# Nanobody substitutions at the YtxJ interface

The target was the bacillithiol system redox-active protein YtxJ from an Acidobacteriaceae bacterium.

Target sequence: MFRWGRTEAQNVPELTTVQDYEALLSRDLAIVFKHSPACVGSWLAHATVSQFLKSQPETAVYLVCVRRHRDLSRHIADHTGVQHASPQVLVFRKGQVVKTASHDQITPELLASVRESV

Starting nanobody: QVQLQESGGGLVQAGGSLRLSCAASGGTSSIVIMAWFRQAPGKAREFAAGIVWNGDYSDYEDSVKGRFTISRDNAKNTMYLQMNSLKPEDTAVYYCAAQVRTKSSSPYDPKDYLYWGKGTQVTVSS

Backbone model:
């Protein structure tokens, strides 16, 4: 049984299969975060998402490692019609993409806005 | 303008622990990533662990995962590396390094780090 000796701030659960992705779409609010460890930009985006999840632990937020799970990453792009990017955040409400952001657009302000209702 | 100073190296028996510190001074508000690199005799300098300076993300080279923990105290402008279950293969000079830019840069490539400490020797005997 493997456990990361990490701080709780890095515990963004990972999606690894299309089945788990599709199950996520039944939620009222879900966030999918596409990540690659290969660049500093992805590290900064990951840090932003982790701090959001720490402050909002009830939000369904899931990570896709685009290098380890390329087929899942491709499936998500095909399914949503959103062009692939990494880092990228996709916000789903009741299975529909309502917001996306890539690279420098992944900000604390953007993530804070996803829980607001008008 | 950023100055980095390592401390905490030394000689330790295999299975032992050491804690390295890296104190940063000068224009530290520009730092985006800090990392520990290590260089064993006759080998290239390699990434060991790195951390986002103002955020909650870190990563490790595979051979140290589960044994090493990187952390920071931004109030003291200091990064730490807790090294547990040390092995003779961990023997190296350990360097603290900092990046100040994100464009077209890798957290794992030493060429993308602008600021470096002088290094601290870690020697693990069997």
């Amino acid at each position: 049984m493997f456990r990361w000796g990490r701080t709780e701030a890095q515990n963004v659960p990972e999606l690894t299969t299309v089945q788990d992705y599709e199950a996520l779409l039944s939620r009222d609010l879900a966030i999918v975060f596409k990540h690659s460890p290969a660049c500093v930009g992805s590290w900064l985006a990951h840090a932003t998402v982790s701090q959001f999840l720490k402050s909002q632990p009830e939000t369904a937020v899931y990570l896709v490692c685009v290098r380890r799970h390329r087929d899942l990453s491709r499936h998500i792009a095909d399914h949503t019609g959103v062009q692939h990017a990494s880092p990228q955040v996709l916000v789903f409400r009741k299975g529909q993409v309502v917001k996306t952001a890539s690279h420098d657009q992944i900000t604390p302000e953007l993530l804070a806005s996803v829980r607001e209702s008008v | 303008q950023v100055q980095l100073q390592e401390s905490g190296g030394g000689l330790v028996q295999a299975g032992g622990s050491l804690r390295l510190s890296c104190a940063a001074s000068g224009g530290t508000s520009s730092i985006v990533i800090m990392a520990w690199f290590r260089q064993a005799p006759g080998k290239a300098r390699e990434f060991a662990a790195g951390i986002v300076w103002n955020g909650d993300y870190s990563d490790y080279e595979d051979s140290v995962k589960g044994r090493f923990t990187i952390s920071r105290d931004n109030a003291k402008n200091t990064m730490y590396l807790q090294m547990n279950s040390l092995k003779p293969e961990d023997t190296a000079v350990y360097y603290c390094a900092a990046q100040v830019r994100t464009k077209s840069s890798s957290p794992y490539d030493p060429k993308d780090y602008l600021y470096w400490g002088k290094g601290t020797q870690v020697t693990v005997s069997s």

All structures and binding changes described here were predicted computationally, not measured.

## CDR2 and the surrounding loops

The first step changed the binder's aspartate 56 to serine in CDR2 and serine 105 to glycine in CDR3 (numbering is sequential along each chain). Predicted affinity held level, and the starting design remained the current lead. Either residue at 56 only grazed the target helix between Ala47 and Lys54. Position 105 hydrogen-bonded to target Val40 through its backbone, which glycine could also do.

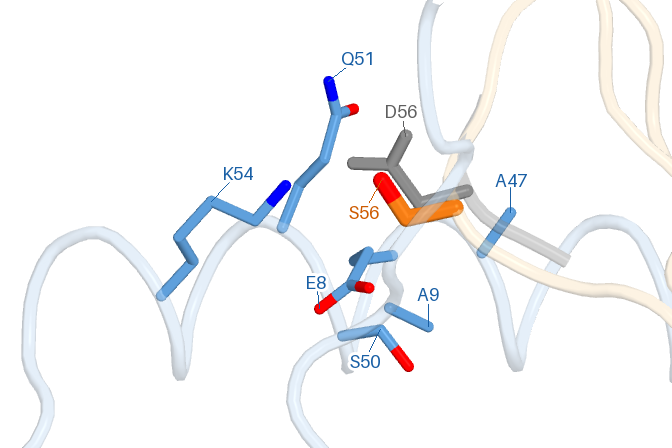
Aspartate 56 to serine near target Ala47, Ser50, Gln51 and Lys54, with the old side chain gray, the new one orange and target residues blue. Each close-up shows one of several predicted models, with close polar atoms joined by dashes; the text follows the consensus of the predictions, so the two can differ.

With serine 58 to threonine and aspartate 59 to asparagine in CDR2, computed binding went up, and both were carried forward. Thr58 hydrogen-bonded to target Gln10, where serine had made no lasting contact, and binder Tyr57 gained packing against target His35. Asn59 still lay against target Trp43, now without a charge beside the ring. Either substitution could have supplied the gain.

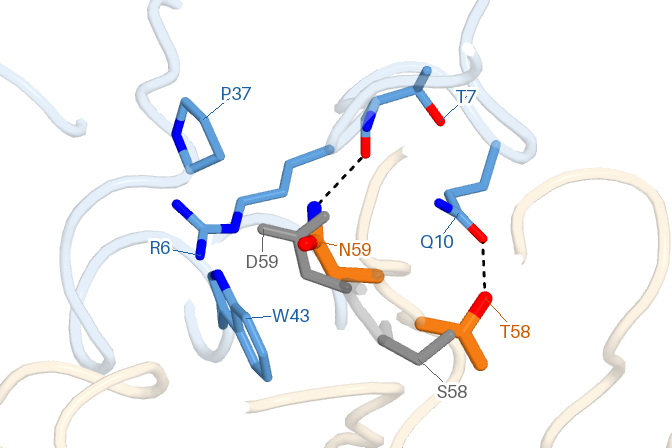
Serine 58 to threonine and aspartate 59 to asparagine, with target Gln10, Pro37 and Trp43.

Serine 106 to lysine in CDR3 left predicted affinity about the same and was not kept. Neighbouring Ser105 gained packing on target Val40, but the long lysine, like serine, only brushed target Ala38 and Val40.

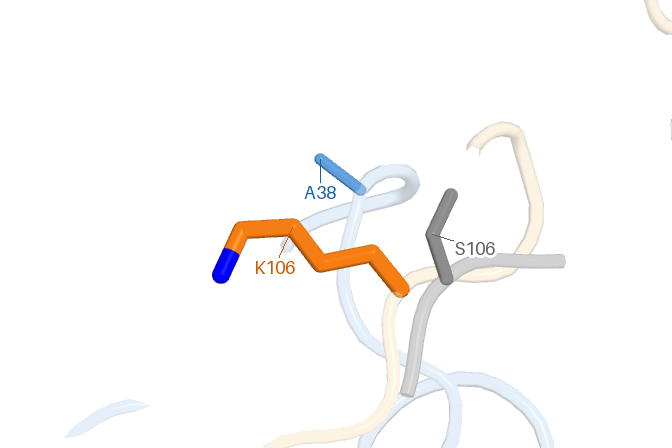
Serine 106 to lysine beside target Ala38.

The next step paired isoleucine 33 to valine in CDR1 with isoleucine 51 to leucine in CDR2. Computed binding hardly moved, so the current lead stood. Valine, one carbon smaller, preserved the hydrophobic contacts with target Val40 and Trp43, while position 51 stayed at the fringe of Trp43.

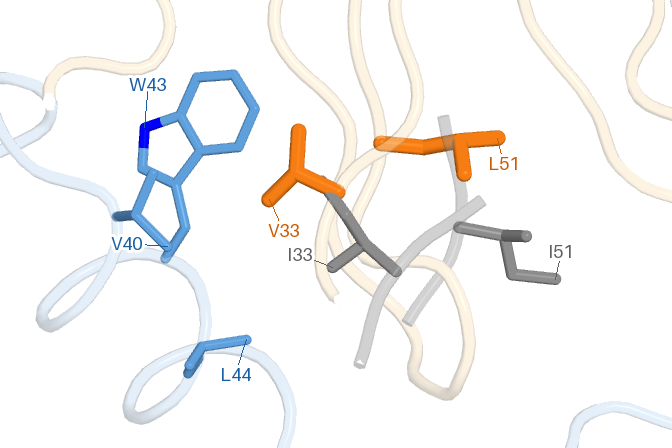
Isoleucine 33 to valine and isoleucine 51 to leucine, with target Val40, Trp43 and Leu44.

In CDR3, glutamine 99 to leucine with tyrosine 108 to phenylalanine made no clear difference to predicted affinity, and neither was retained. Leu99 and Ser105 gained packing on target Val40, as did binder Val32 on target Leu44. Phe108 still touched target Pro37, Ala38 and Trp43 but, lacking the hydroxyl, lost the hydrogen bond to the Pro37 backbone. Gains and losses may have cancelled.

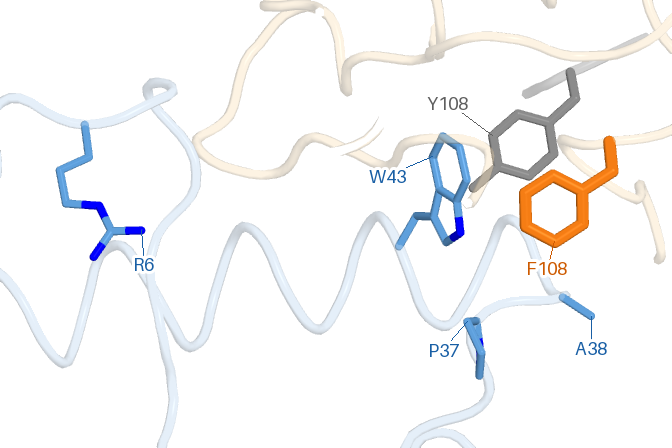
Tyrosine 108 to phenylalanine, with target Pro37, Ala38 and Trp43.

Aspartate 56 to proline in CDR2 increased predicted affinity, and this design became the current lead. In the preceding lead, Asp56 had formed a salt bridge with target Lys54. Proline instead rested against target Ala9, Ala47, Ser50 and Gln51, suggesting that a compact, rigid ring suited this surface better than a charge did.

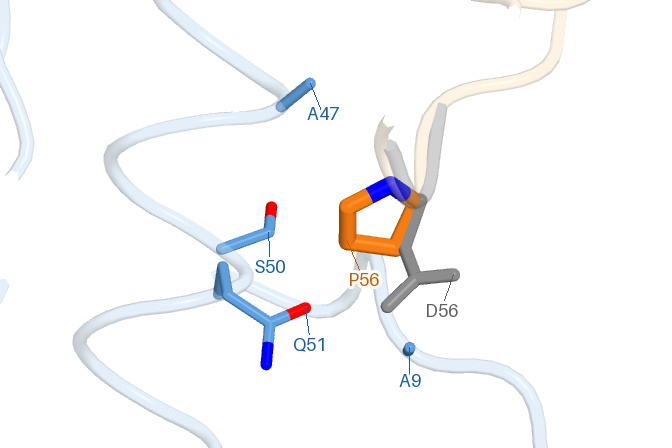
Aspartate 56 to proline near target Ala9, Ala47, Ser50 and Gln51, with the old binder laid onto the new pose.

## CDR3 and the target's Val40 region

Proline 107 to tryptophan in CDR3 sent computed binding sharply down and was rejected. Proline had nestled against target Cys39, Val40 and Trp43. The variant could not be placed reliably on the target, perhaps because the bulky indole did not fit or the loop needed proline's rigidity.

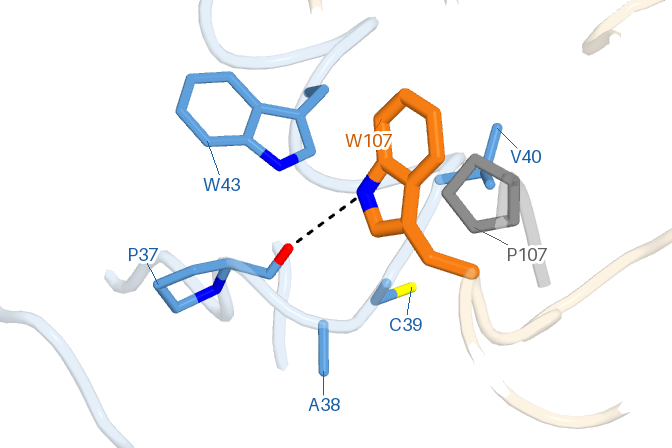
Proline 107 to tryptophan, with target Cys39, Val40 and Trp43.

A design combining tyrosine 57 to glutamine in CDR2 with proline 107 to tryptophan was expected to be a far weaker binder and was dropped. Tyr57 had covered target Trp43, His46 and Ala47, but no trustworthy complex emerged for the variant. Since Trp107 alone had done similar damage, glutamine's effect could not be separated.

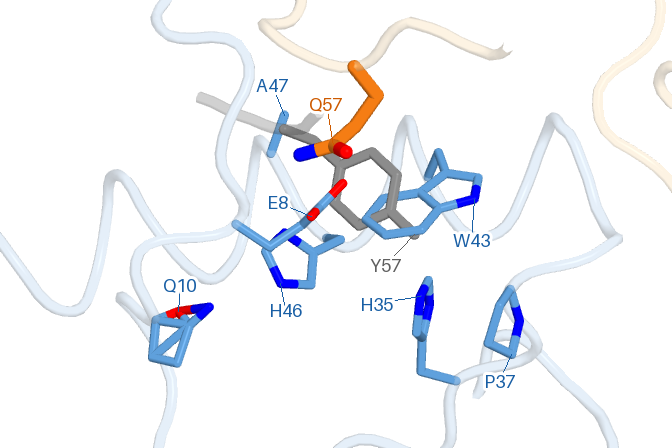
Tyrosine 57 to glutamine, with target Trp43, His46 and Ala47.

The following step changed glutamine 99 to asparagine and aspartate 112 to asparagine, both in CDR3. Predicted affinity increased, and the pair joined the current lead. Gln99 had only skimmed target Val40, and neither Asp112 nor the new asparagines made steady contact. Elsewhere, binder Val100 gained packing on target Val40, while binder Lys103 gained a backbone hydrogen bond to Val40 and packing on target Leu44. The benefit was probably indirect, through a change in loop shape.

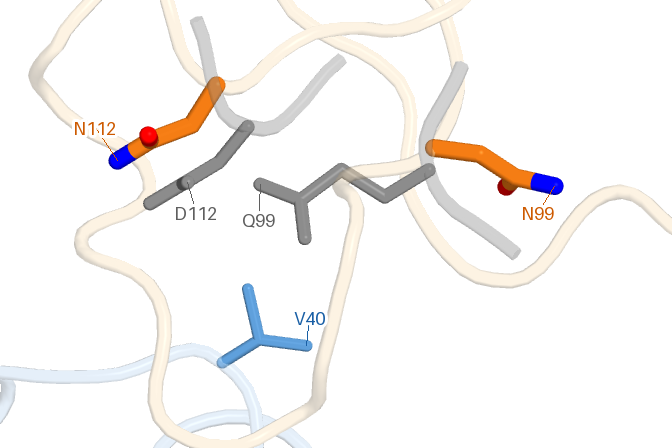
Glutamine 99 to asparagine and aspartate 112 to asparagine, with target Val40.

## CDR2 along the target's Trp43 helix

After proline 56 to aspartate in CDR2 and arginine 101 to asparagine in CDR3, computed binding went down steeply, and the current lead was kept. Proline's packing on target Ala47, Ser50, Gln51 and Lys54 dwindled to glancing contact. That agreed with the earlier preference for proline, although position 101, which had no steady target contact in either form, may have contributed indirectly.

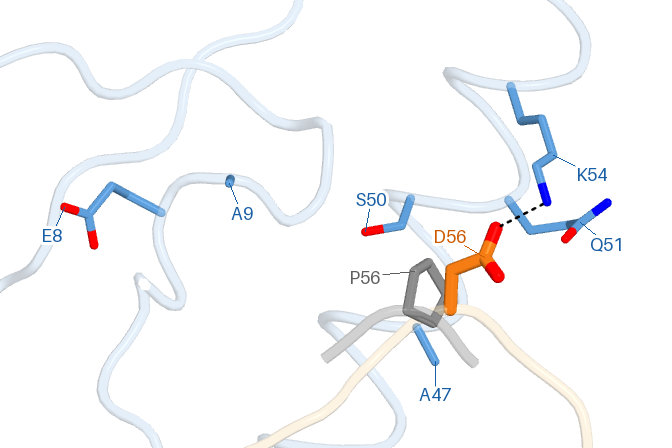
Proline 56 to aspartate, with target Ala47, Ser50, Gln51 and Lys54.

Tyrosine 57 to lysine greatly decreased predicted affinity and was discarded. Lysine still reached target Trp43, His46 and Ala47 and even added a hydrogen bond to His46, so the contacts alone did not explain the loss. A flexible, charged chain may have been a poor replacement for a flat ring on this largely aromatic patch.

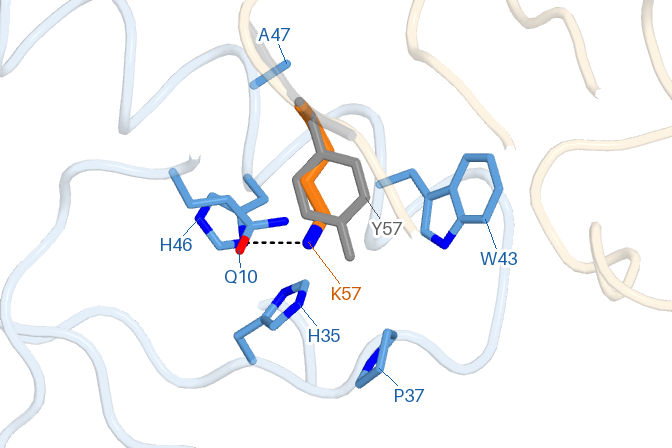
Tyrosine 57 to lysine, with target Trp43, His46 and Ala47.

Tyrosine 57 to methionine, together with serine 105 to threonine in CDR3, gave a design expected to be a weaker binder, which was set aside. Both positions kept their target partners. However, binder Ile33 lost its packing on target Trp43, and binder Tyr108 its packing on target Pro37 and Ala38, suggesting that the wider interface had loosened.

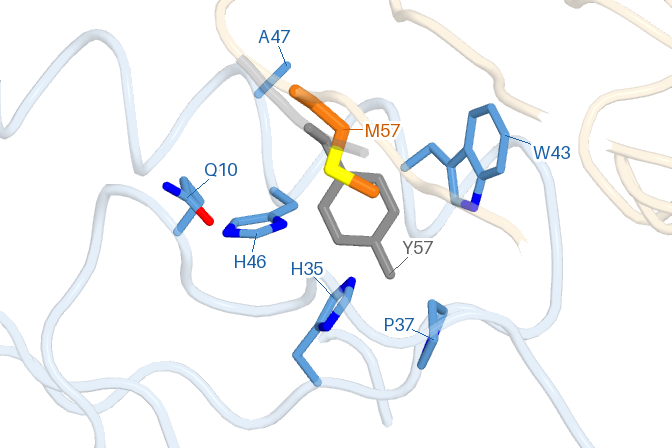
Tyrosine 57 to methionine, with target Pro37, Trp43, His46 and Ala47.

With valine 52 to phenylalanine in CDR2, computed binding went far down, so valine stayed. It had fitted against target Trp43, Leu44 and Ala47, whereas the variant had no dependable predicted placement. The space probably could not hold a phenyl ring.

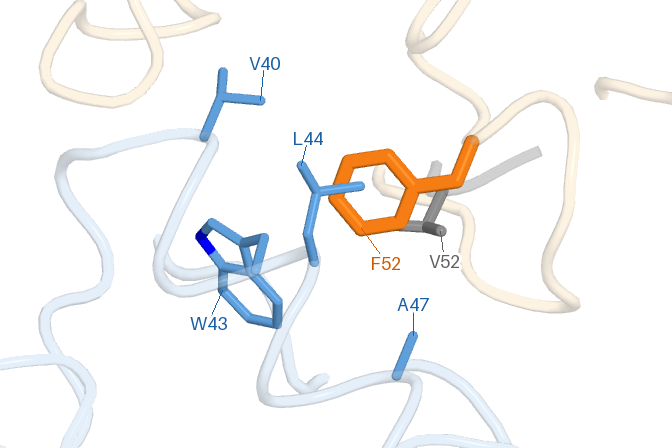
Valine 52 to phenylalanine, with target Trp43, Leu44 and Ala47.

Another step combined tyrosine 57 to tryptophan with serine 105 to alanine. Predicted affinity decreased, and neither was adopted. Trp57 kept tyrosine's partners while adding packing on target Pro37 and a hydrogen bond to target His46, and Ala105 preserved the backbone bond to target Val40. These contacts left the decline unexplained.

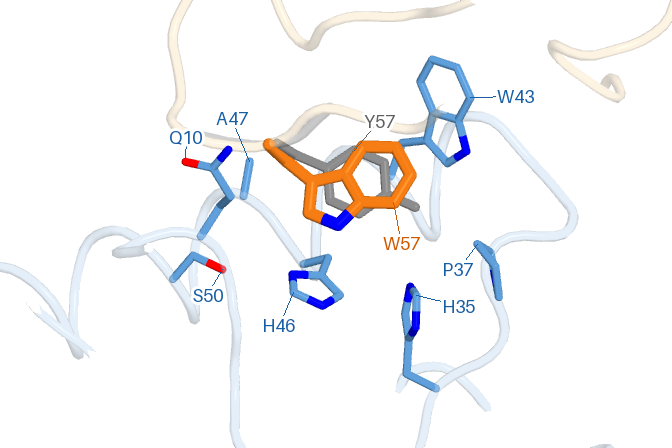
Tyrosine 57 to tryptophan, with target Pro37, Trp43, His46 and Ala47.

## The target's Pro37 loop and the start of the helix

Asparagine 59 to histidine in CDR2 plus threonine 102 to phenylalanine in CDR3 left computed binding essentially unchanged, and the current lead stood. His59 touched target Pro37 as well as asparagine's partner, Trp43. Phe102, despite its size, only grazed target Val40, as threonine had.

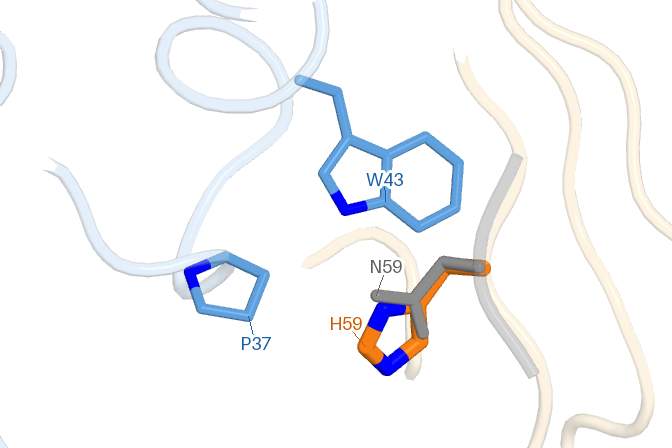
Asparagine 59 to histidine, with target Pro37 and Trp43.

When tyrosine 57 to aspartate was paired with tyrosine 108 to tryptophan, predicted affinity decreased sharply, and both were rejected. Both tyrosines had packed against target Trp43, and Tyr108 had also hydrogen-bonded to it and to the target's Pro37 backbone. The variant yielded no reliable complex. Charge at 57, bulk at 108 or both could have been responsible.

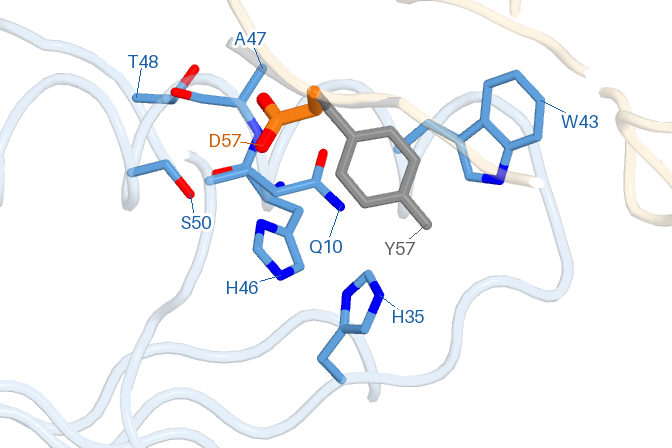
Tyrosine 57 to aspartate near target Trp43, His46 and Ala47, with the variant laid onto the earlier design's pose.

Lysine 103 to serine in CDR3 had little effect on computed binding and was not carried forward. Serine gave up a salt bridge with target Asp104 and packing on target Leu44 but kept the backbone hydrogen bonds to target Val40 and Gly41. The lysine side chain therefore appeared dispensable.

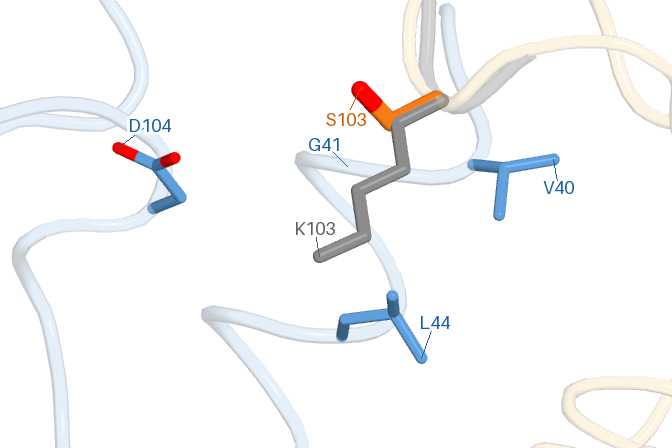
Lysine 103 to serine, with target Val40, Gly41, Leu44 and Asp104.

## The whole interface

The best design carried serine 58 to threonine, aspartate 59 to asparagine, aspartate 56 to proline, glutamine 99 to asparagine and aspartate 112 to asparagine. It was expected to be a much stronger binder than the starting nanobody, and its interface was predicted with confidence.

Final sequence: QVQLQESGGGLVQAGGSLRLSCAASGGTSSIVIMAWFRQAPGKAREFAAGIVWNGPYTNYEDSVKGRFTISRDNAKNTMYLQMNSLKPEDTAVYYCAANVRTKSSSPYDPKNYLYWGKGTQVTVSS

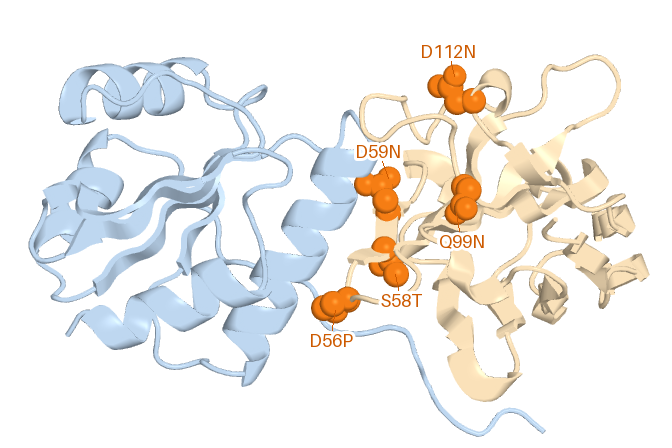
The final complex, with the target pale blue, the binder pale orange and side chains that differ from the start as orange spheres.

The predictions favored a binder that enclosed the target's hydrophobic Val40, Trp43, Leu44 and Ala47. Binder Val32, Ile33, Val100 and framework Phe47 contributed nonpolar packing, alongside compact Val52 and Pro107 and the aromatic Tyr57 and Tyr108. Proline was preferred at 56, as were the pairs Thr58 with Asn59 and Asn99 with Asn112. Binder positions 103 and 105 held the start of the target helix through their backbones and tolerated smaller side chains.

The predictions argued against large aromatic residues at binder positions 52 and 107. They also argued against replacing Tyr57: every design without it had lower predicted affinity, even when it gained a hydrogen bond, although only lysine was tested alone.